The target is a DUF2795 domain-containing protein from Cupriavidus.

Target sequence: MANDKRPQGNPRPDRWDPDALGQALRGLDYPATRGALISTARDNAADDAIVDALMGIPEQNYRNAAEVSEAVARQLGA

Starting nanobody, numbered sequentially along the chain: QVQLQESGGGLVQAGGSLRLSCAASGRISSNFVMGWFRQAPGKEREFVAAVYLSSGFAYYADSVKGRFTISRDNAKNTVFLQMNSLKPEDTAVYYCAGLDENFLSTTEEYYDYWGKGTQVTVSS

All structures and effects on binding described here are computed, and should be read as plausible estimates rather than measurements.

The first design makes the replacement E101->D in the binder's CDR3, where the glutamate has no lasting contact with the target. This is predicted to improve binding, and the design becomes the reference against which the next is judged. D101 makes no steady contact either, but the binder's N31 gains a hydrogen bond to target N64. Any benefit seems indirect, perhaps because the shorter acid changes how the loops settle.

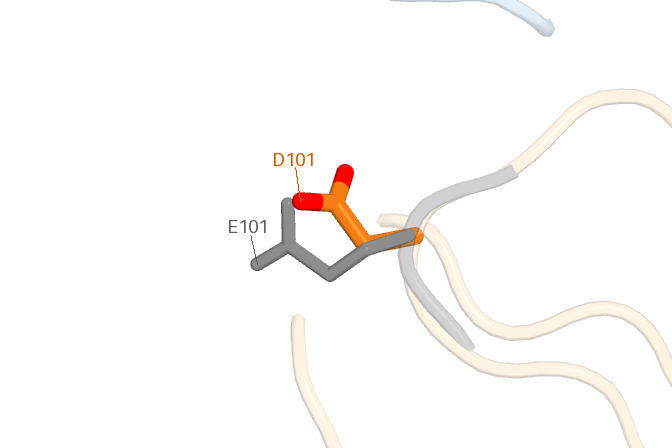
E101->D, with the old binder laid onto the new pose, the old side chain gray and the new one orange; target residues, blue in the close-ups, are too distant to be drawn here. Only one of the repeated predictions is pictured each time, with dashes for its possible hydrogen bonds; only those that persist from model to model count as bonds in the text.

The next design combines Y59->D in CDR2 with L99->R in CDR3. Y59 lies against target W16 and P18 and hydrogen-bonds to the W16 backbone, while L99 has no steady partner on the target. With these replacements, the binder is expected to bind less avidly than the reference. D59 only grazes P18, and R99 finds no partner. The lost contacts could matter, but so could the new charge at 99.

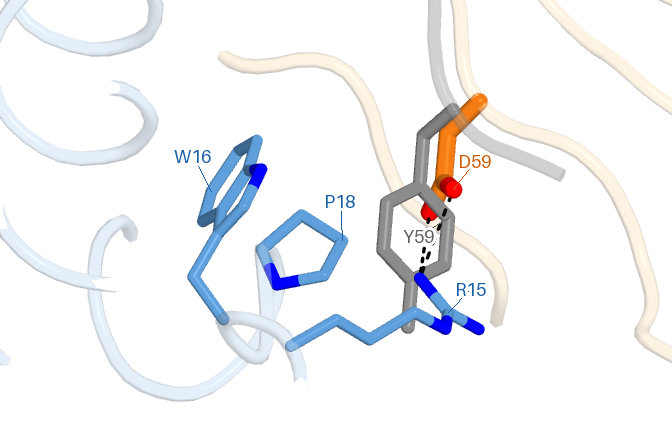
Y59->D beside target R15, W16 and P18.

L104->F and T106->R both alter CDR3. L104 rests on target P18, and T106 hydrogen-bonds to target D19 through both backbone and side chain. If these replacements were made, binding would be expected to be severely compromised. The binder can no longer be placed reliably on the target, so there are no new contacts to show which of the larger side chains is responsible.

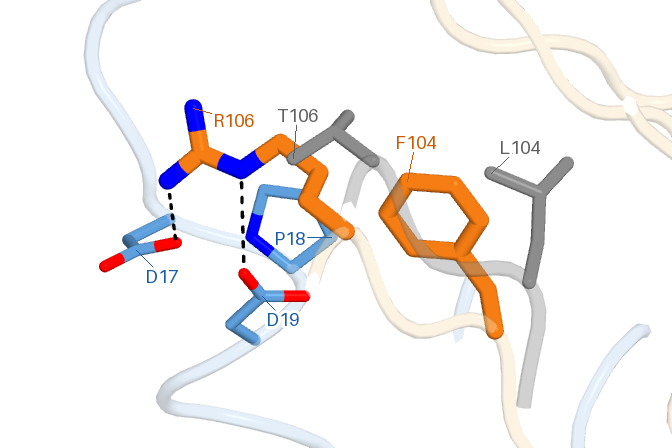
T106->R and L104->F near target D17, P18 and D19.

Y52->F and Y59->F remove the hydroxyls from two CDR2 tyrosines. Y52 covers A65, A66 and S69 on a target helix and hydrogen-bonds to S69, while Y59 engages target W16 and P18. In the modelled complex, this variant binds less favorably than the reference. F52 keeps its packing without the hydrogen bond, F59 retains only P18, and the bond from binder N31 to target N64 disappears. Ring packing alone apparently does not make up for the lost polar contacts.

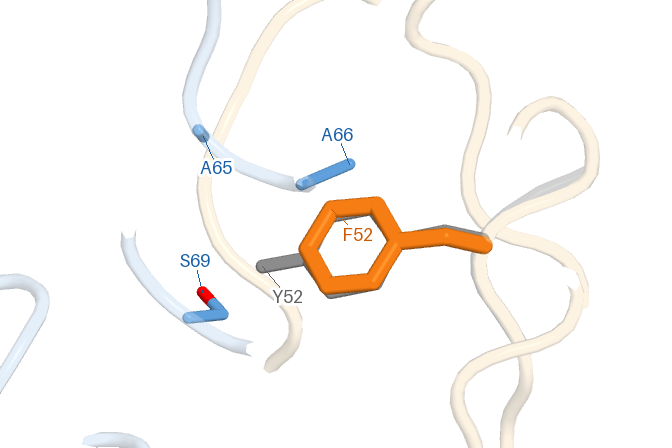
Y52->F against target A65, A66 and S69.

Y59->D is now paired with L104->F, changing two binder residues that share target P18, with Y59 also holding W16. The predicted effect is a steep fall in affinity. F104 spreads across W16 and P18, while D59 only brushes them. Both designs containing F104 have fared very poorly, which suggests that extra aromatic bulk is unwelcome there, although neither tests it alone.

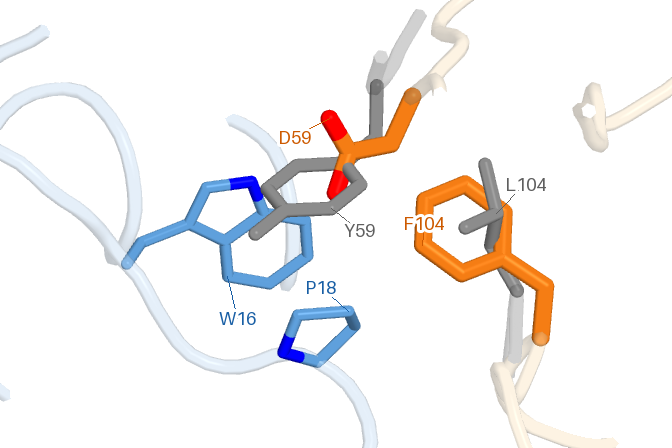
Y59->D and L104->F around target W16 and P18.

T106->N and T107->R replace neighboring CDR3 threonines that both hydrogen-bond to target D19. Carrying them, the binder is expected to bind worse than the reference. R107 lies against D19 and forms a salt bridge with it, but N106 keeps only a faint touch on P18 and D19, and binder N31 loses its bond to target N64. The salt bridge seems insufficient to offset the hydrogen bonds given up.

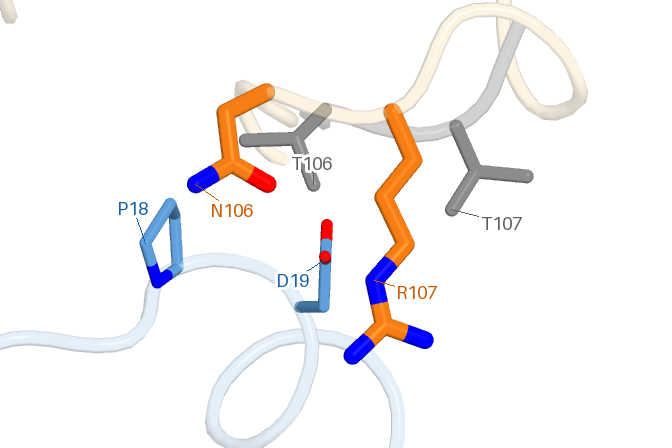
T106->N and T107->R beside target P18 and D19.

Another design brings together Y59->D and T106->R, replacing the tyrosine on target W16 and P18 and the threonine bonded to target D19. The pair is predicted to improve binding greatly, and this design becomes the reference. D59 now hydrogen-bonds to W16, while R106 keeps the backbone bond to D19 and lies against P18. The arginine's long aliphatic stem may supply the proline packing that the tyrosine gave up. Each replacement appeared earlier in an unfavorable pair, so their value seems to depend on what accompanies them.

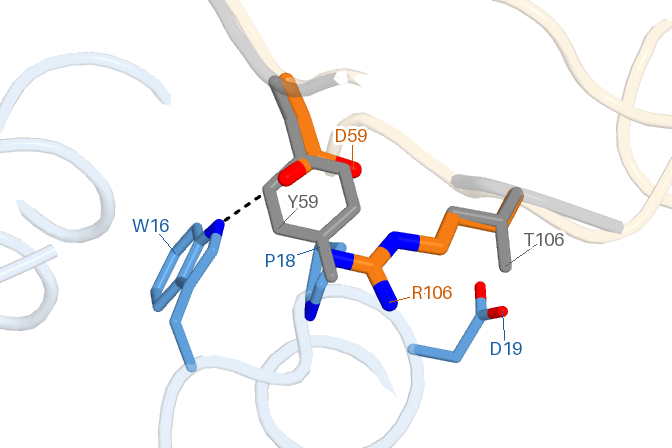
T106->R and Y59->D with target W16, P18 and D19.

F103->K and T107->H come next, both in CDR3. F103 sits in a largely nonpolar patch formed by target L21, G22, L25, A65 and V68, and T107 hydrogen-bonds to target D19. With these replacements, the binder is predicted to bind far less avidly. No dependable arrangement of the complex emerges. Burying a charged lysine among nonpolar groups would be costly, though the histidine may contribute too.

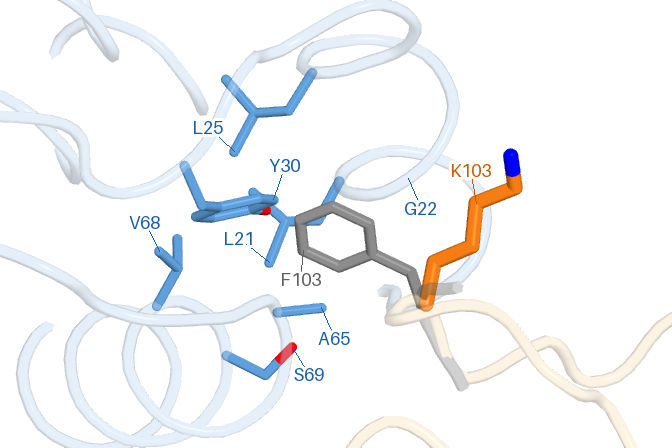
F103->K laid onto the earlier pose, among target residues including L21, G22, L25, A65 and V68.

In CDR2, F57->K accompanies D59->V. F57 spans target W16, S69, E70 and A73, linking a loop to a helix, and D59 hydrogen-bonds to W16. If both replacements were made, binding would be expected to weaken badly. The binder's position becomes uncertain. Lysine lacks the ring's flat face and valine has no polar side chain, so both holds on W16 are plausibly lost.

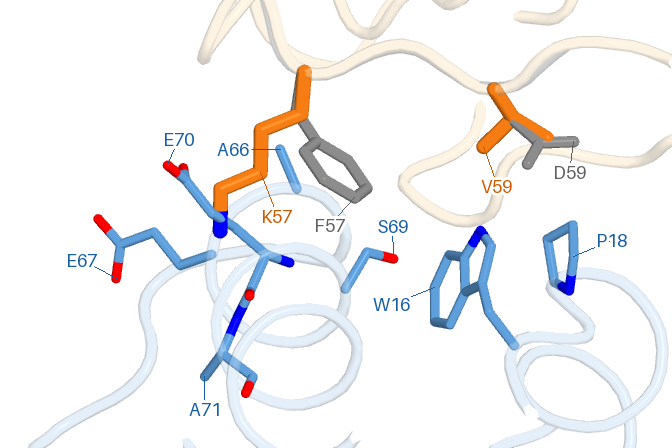
F57->K and D59->V laid onto the earlier pose, near target W16, P18, S69 and E70.

N31->G changes a CDR1 residue that now only skims target N64, and F103->I changes the ring seated by target L21, G22, L25, A65 and V68. The computed binding of this variant is much less favorable than that of the reference, and its placement is unreliable. Isoleucine is nonpolar but smaller and branched, so it may fill the patch poorly. Added flexibility from the glycine cannot be excluded.

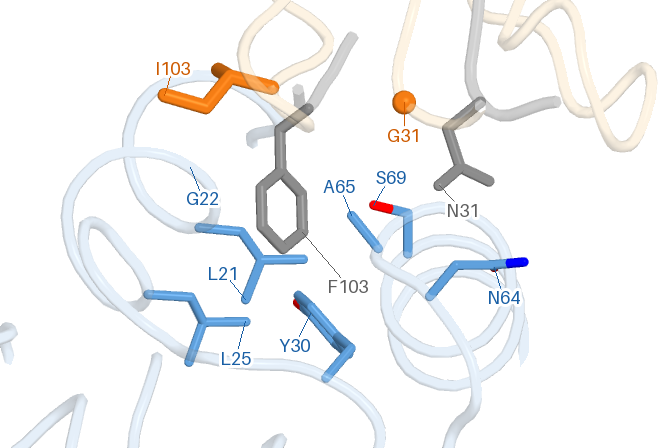
F103->I and N31->G, with target L21, G22, L25, N64 and A65.

F57->S and S105->G shrink the binder's ring on target W16, S69, E70 and A73 and remove its serine hydroxyl bonded to target D19. The expected result is sharply lower affinity. The prediction settles on no clear binding mode, perhaps because packing in CDR2 and a hydrogen bond in CDR3 are surrendered together.

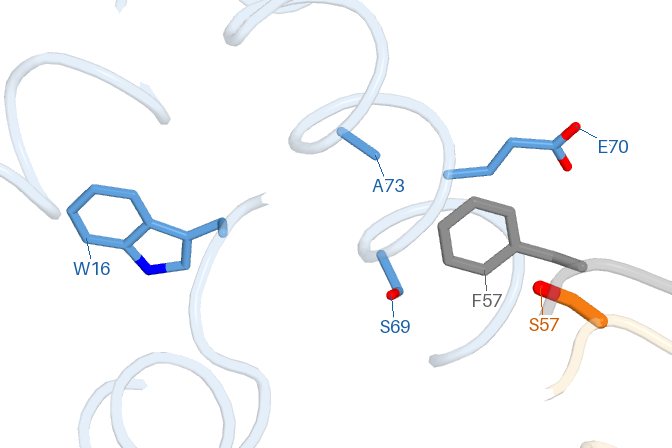
F57->S beside target W16, S69, E70 and A73.

Y52->K is a single replacement of the CDR2 tyrosine that covers target A65 and A66 and hydrogen-bonds to S69. Carrying it, the binder is predicted to bind far worse than the reference, and no trustworthy pose is found. The small side chains on this stretch of helix probably suit a flat ring better than a flexible, charged chain.

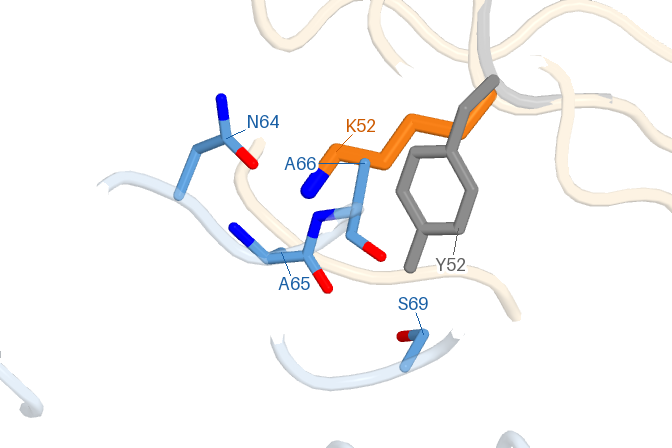
Y52->K laid onto the earlier pose, by target N64, A65, A66 and S69.

F57->L puts an aliphatic side chain in place of the binder's ring on target W16, S69, E70 and A73. This is predicted to impair binding severely. L57 still reaches S69 and A73, but not W16 or E70. Binder D59 also loses its bond to W16, and binder R106 leaves target P18. The phenylalanine thus appears to support neighboring contacts as well as its own, which hydrophobicity alone does not achieve.

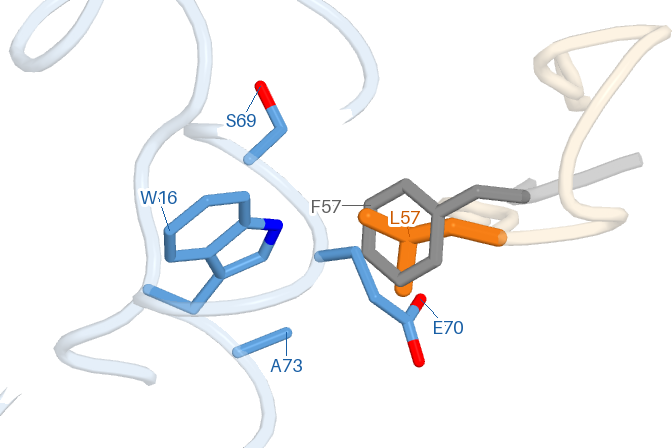
F57->L with target W16, S69, E70 and A73.

F103->Y adds a hydroxyl to the binder's ring among target L21, G22, L25, A65 and V68, while T107->R replaces the threonine bonded to target D19. With this pair, the binder is expected to bind more avidly, and the design becomes the reference. Y103 keeps G22, L25 and A65 and trades L21 and V68 for target Y30, which it both touches and hydrogen-bonds. R107 rests against D19, this time without a salt bridge. A ring that preserves packing and finds a polar partner is a plausible source of the gain, but the arginine may share the credit.

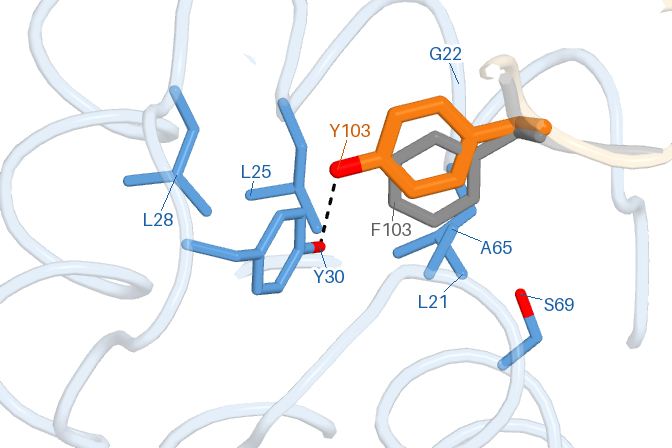
F103->Y among target residues including G22, L25, Y30 and A65.

S105->D and R106->F alter two CDR3 residues that hydrogen-bond to target D19, with R106 also lying against P18. Were these replacements made, binding would be predicted to suffer greatly. The modelled complex is too uncertain to assign contacts. Placing an acid beside D19 while removing a nearby positive charge would be expected to create repulsion.

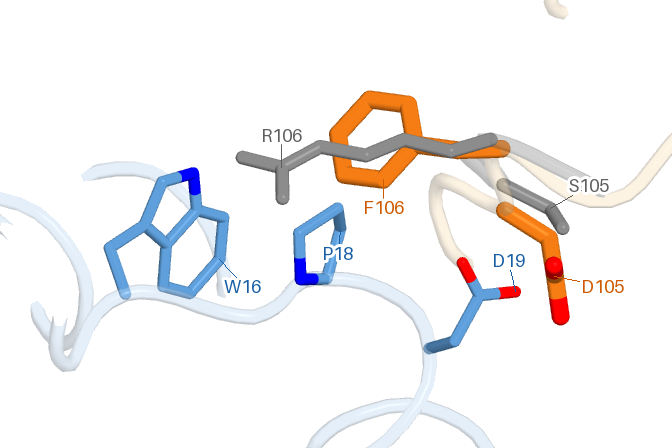
R106->F and S105->D laid onto the earlier pose, near target W16, P18 and D19.

F57->L is tried on the updated reference, where the binder's ring still touches target W16, S69, E70 and A73. In the modelled complex, the variant binds far less favorably than the reference, and this time it has no well-defined position. The recent CDR3 replacements apparently cannot compensate for losing the ring.

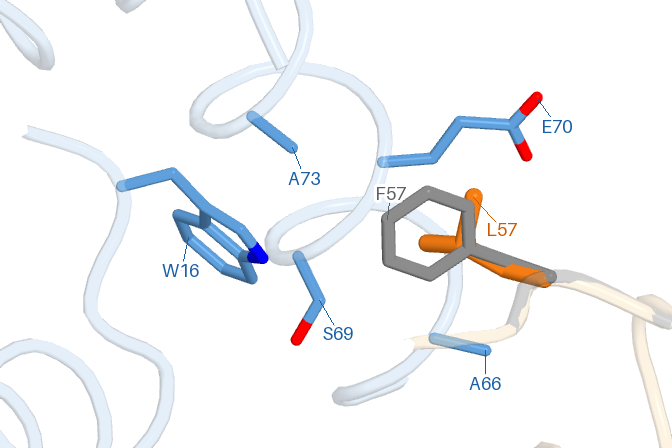
F57->L laid onto the earlier pose, beside target W16, A66, S69, E70 and A73.

F57->Y keeps the binder's ring on target W16, S69, E70 and A73 and adds only a hydroxyl. Its predicted effect is a large drop in affinity. No reliable pose remains, so contacts cannot explain the result. The site may lack either room or a partner for the hydroxyl, in contrast to the surroundings of binder position 103.

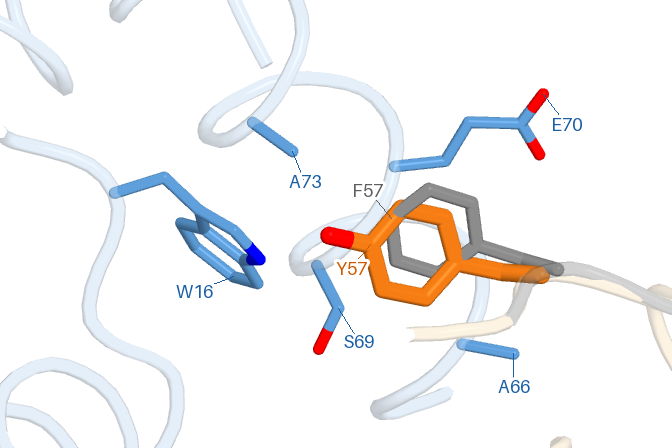
F57->Y laid onto the earlier pose, beside target W16, A66, S69, E70 and A73.

L104->I and R106->N change two CDR3 residues that rest on target P18, with R106 also bonded through its backbone to D19. Carrying both, the binder is expected to bind far worse than the reference, and its location on the target is unresolved. Isoleucine branches closer to the backbone and asparagine lacks arginine's long stem, so either could spoil the fit around the proline.

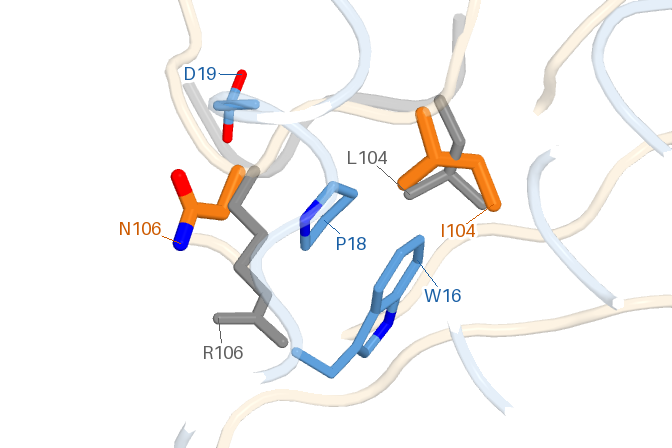
R106->N and L104->I laid onto the earlier pose, near target W16, P18 and D19.

The best design overall carries Y59->D, E101->D, F103->Y, T106->R and T107->R. It is predicted to bind far better than the starting nanobody, with a confidently modelled interface.

Final sequence: QVQLQESGGGLVQAGGSLRLSCAASGRISSNFVMGWFRQAPGKEREFVAAVYLSSGFADYADSVKGRFTISRDNAKNTVFLQMNSLKPEDTAVYYCAGLDDNYLSRREEYYDYWGKGTQVTVSS

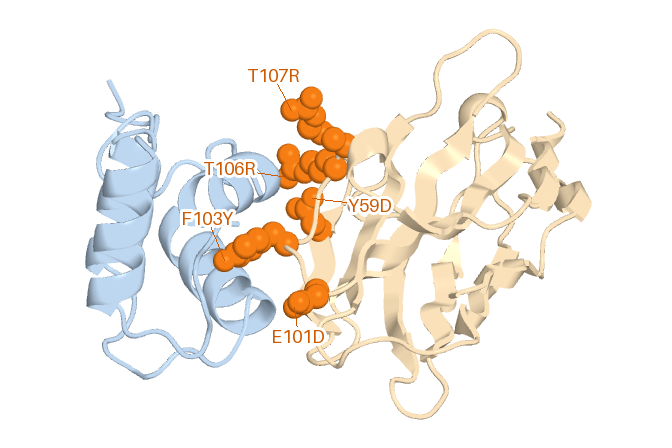
The whole final complex, with the target pale blue, the binder pale orange and the side chains that differ from the start as orange spheres.

For this target, the predictions favor a binder with three well-fitted aromatic rings. Position 57 needs phenylalanine between target W16 and the helix bearing S69, E70 and A73, and even leucine and tyrosine are strongly disfavored. Position 52 suits tyrosine, covering target A65 and A66 and bonding to S69. Position 103 suits a ring over target G22, L25 and A65, with tyrosine also able to bond to target Y30.

Around target W16, P18 and D19, the predictions favor D59 together with R106, leucine at 104, and a small hydrogen-bond donor such as serine at 105, with R107 alongside D19 in the design that has Y103. The binder's D101 appears to help indirectly, while its Y110 bonds to target Q23 but is never varied. The predictions argue against exchanging the rings for lysine or smaller side chains, reshaping L104, or setting an acid next to target D19, although much of that evidence comes from paired replacements whose separate effects remain uncertain.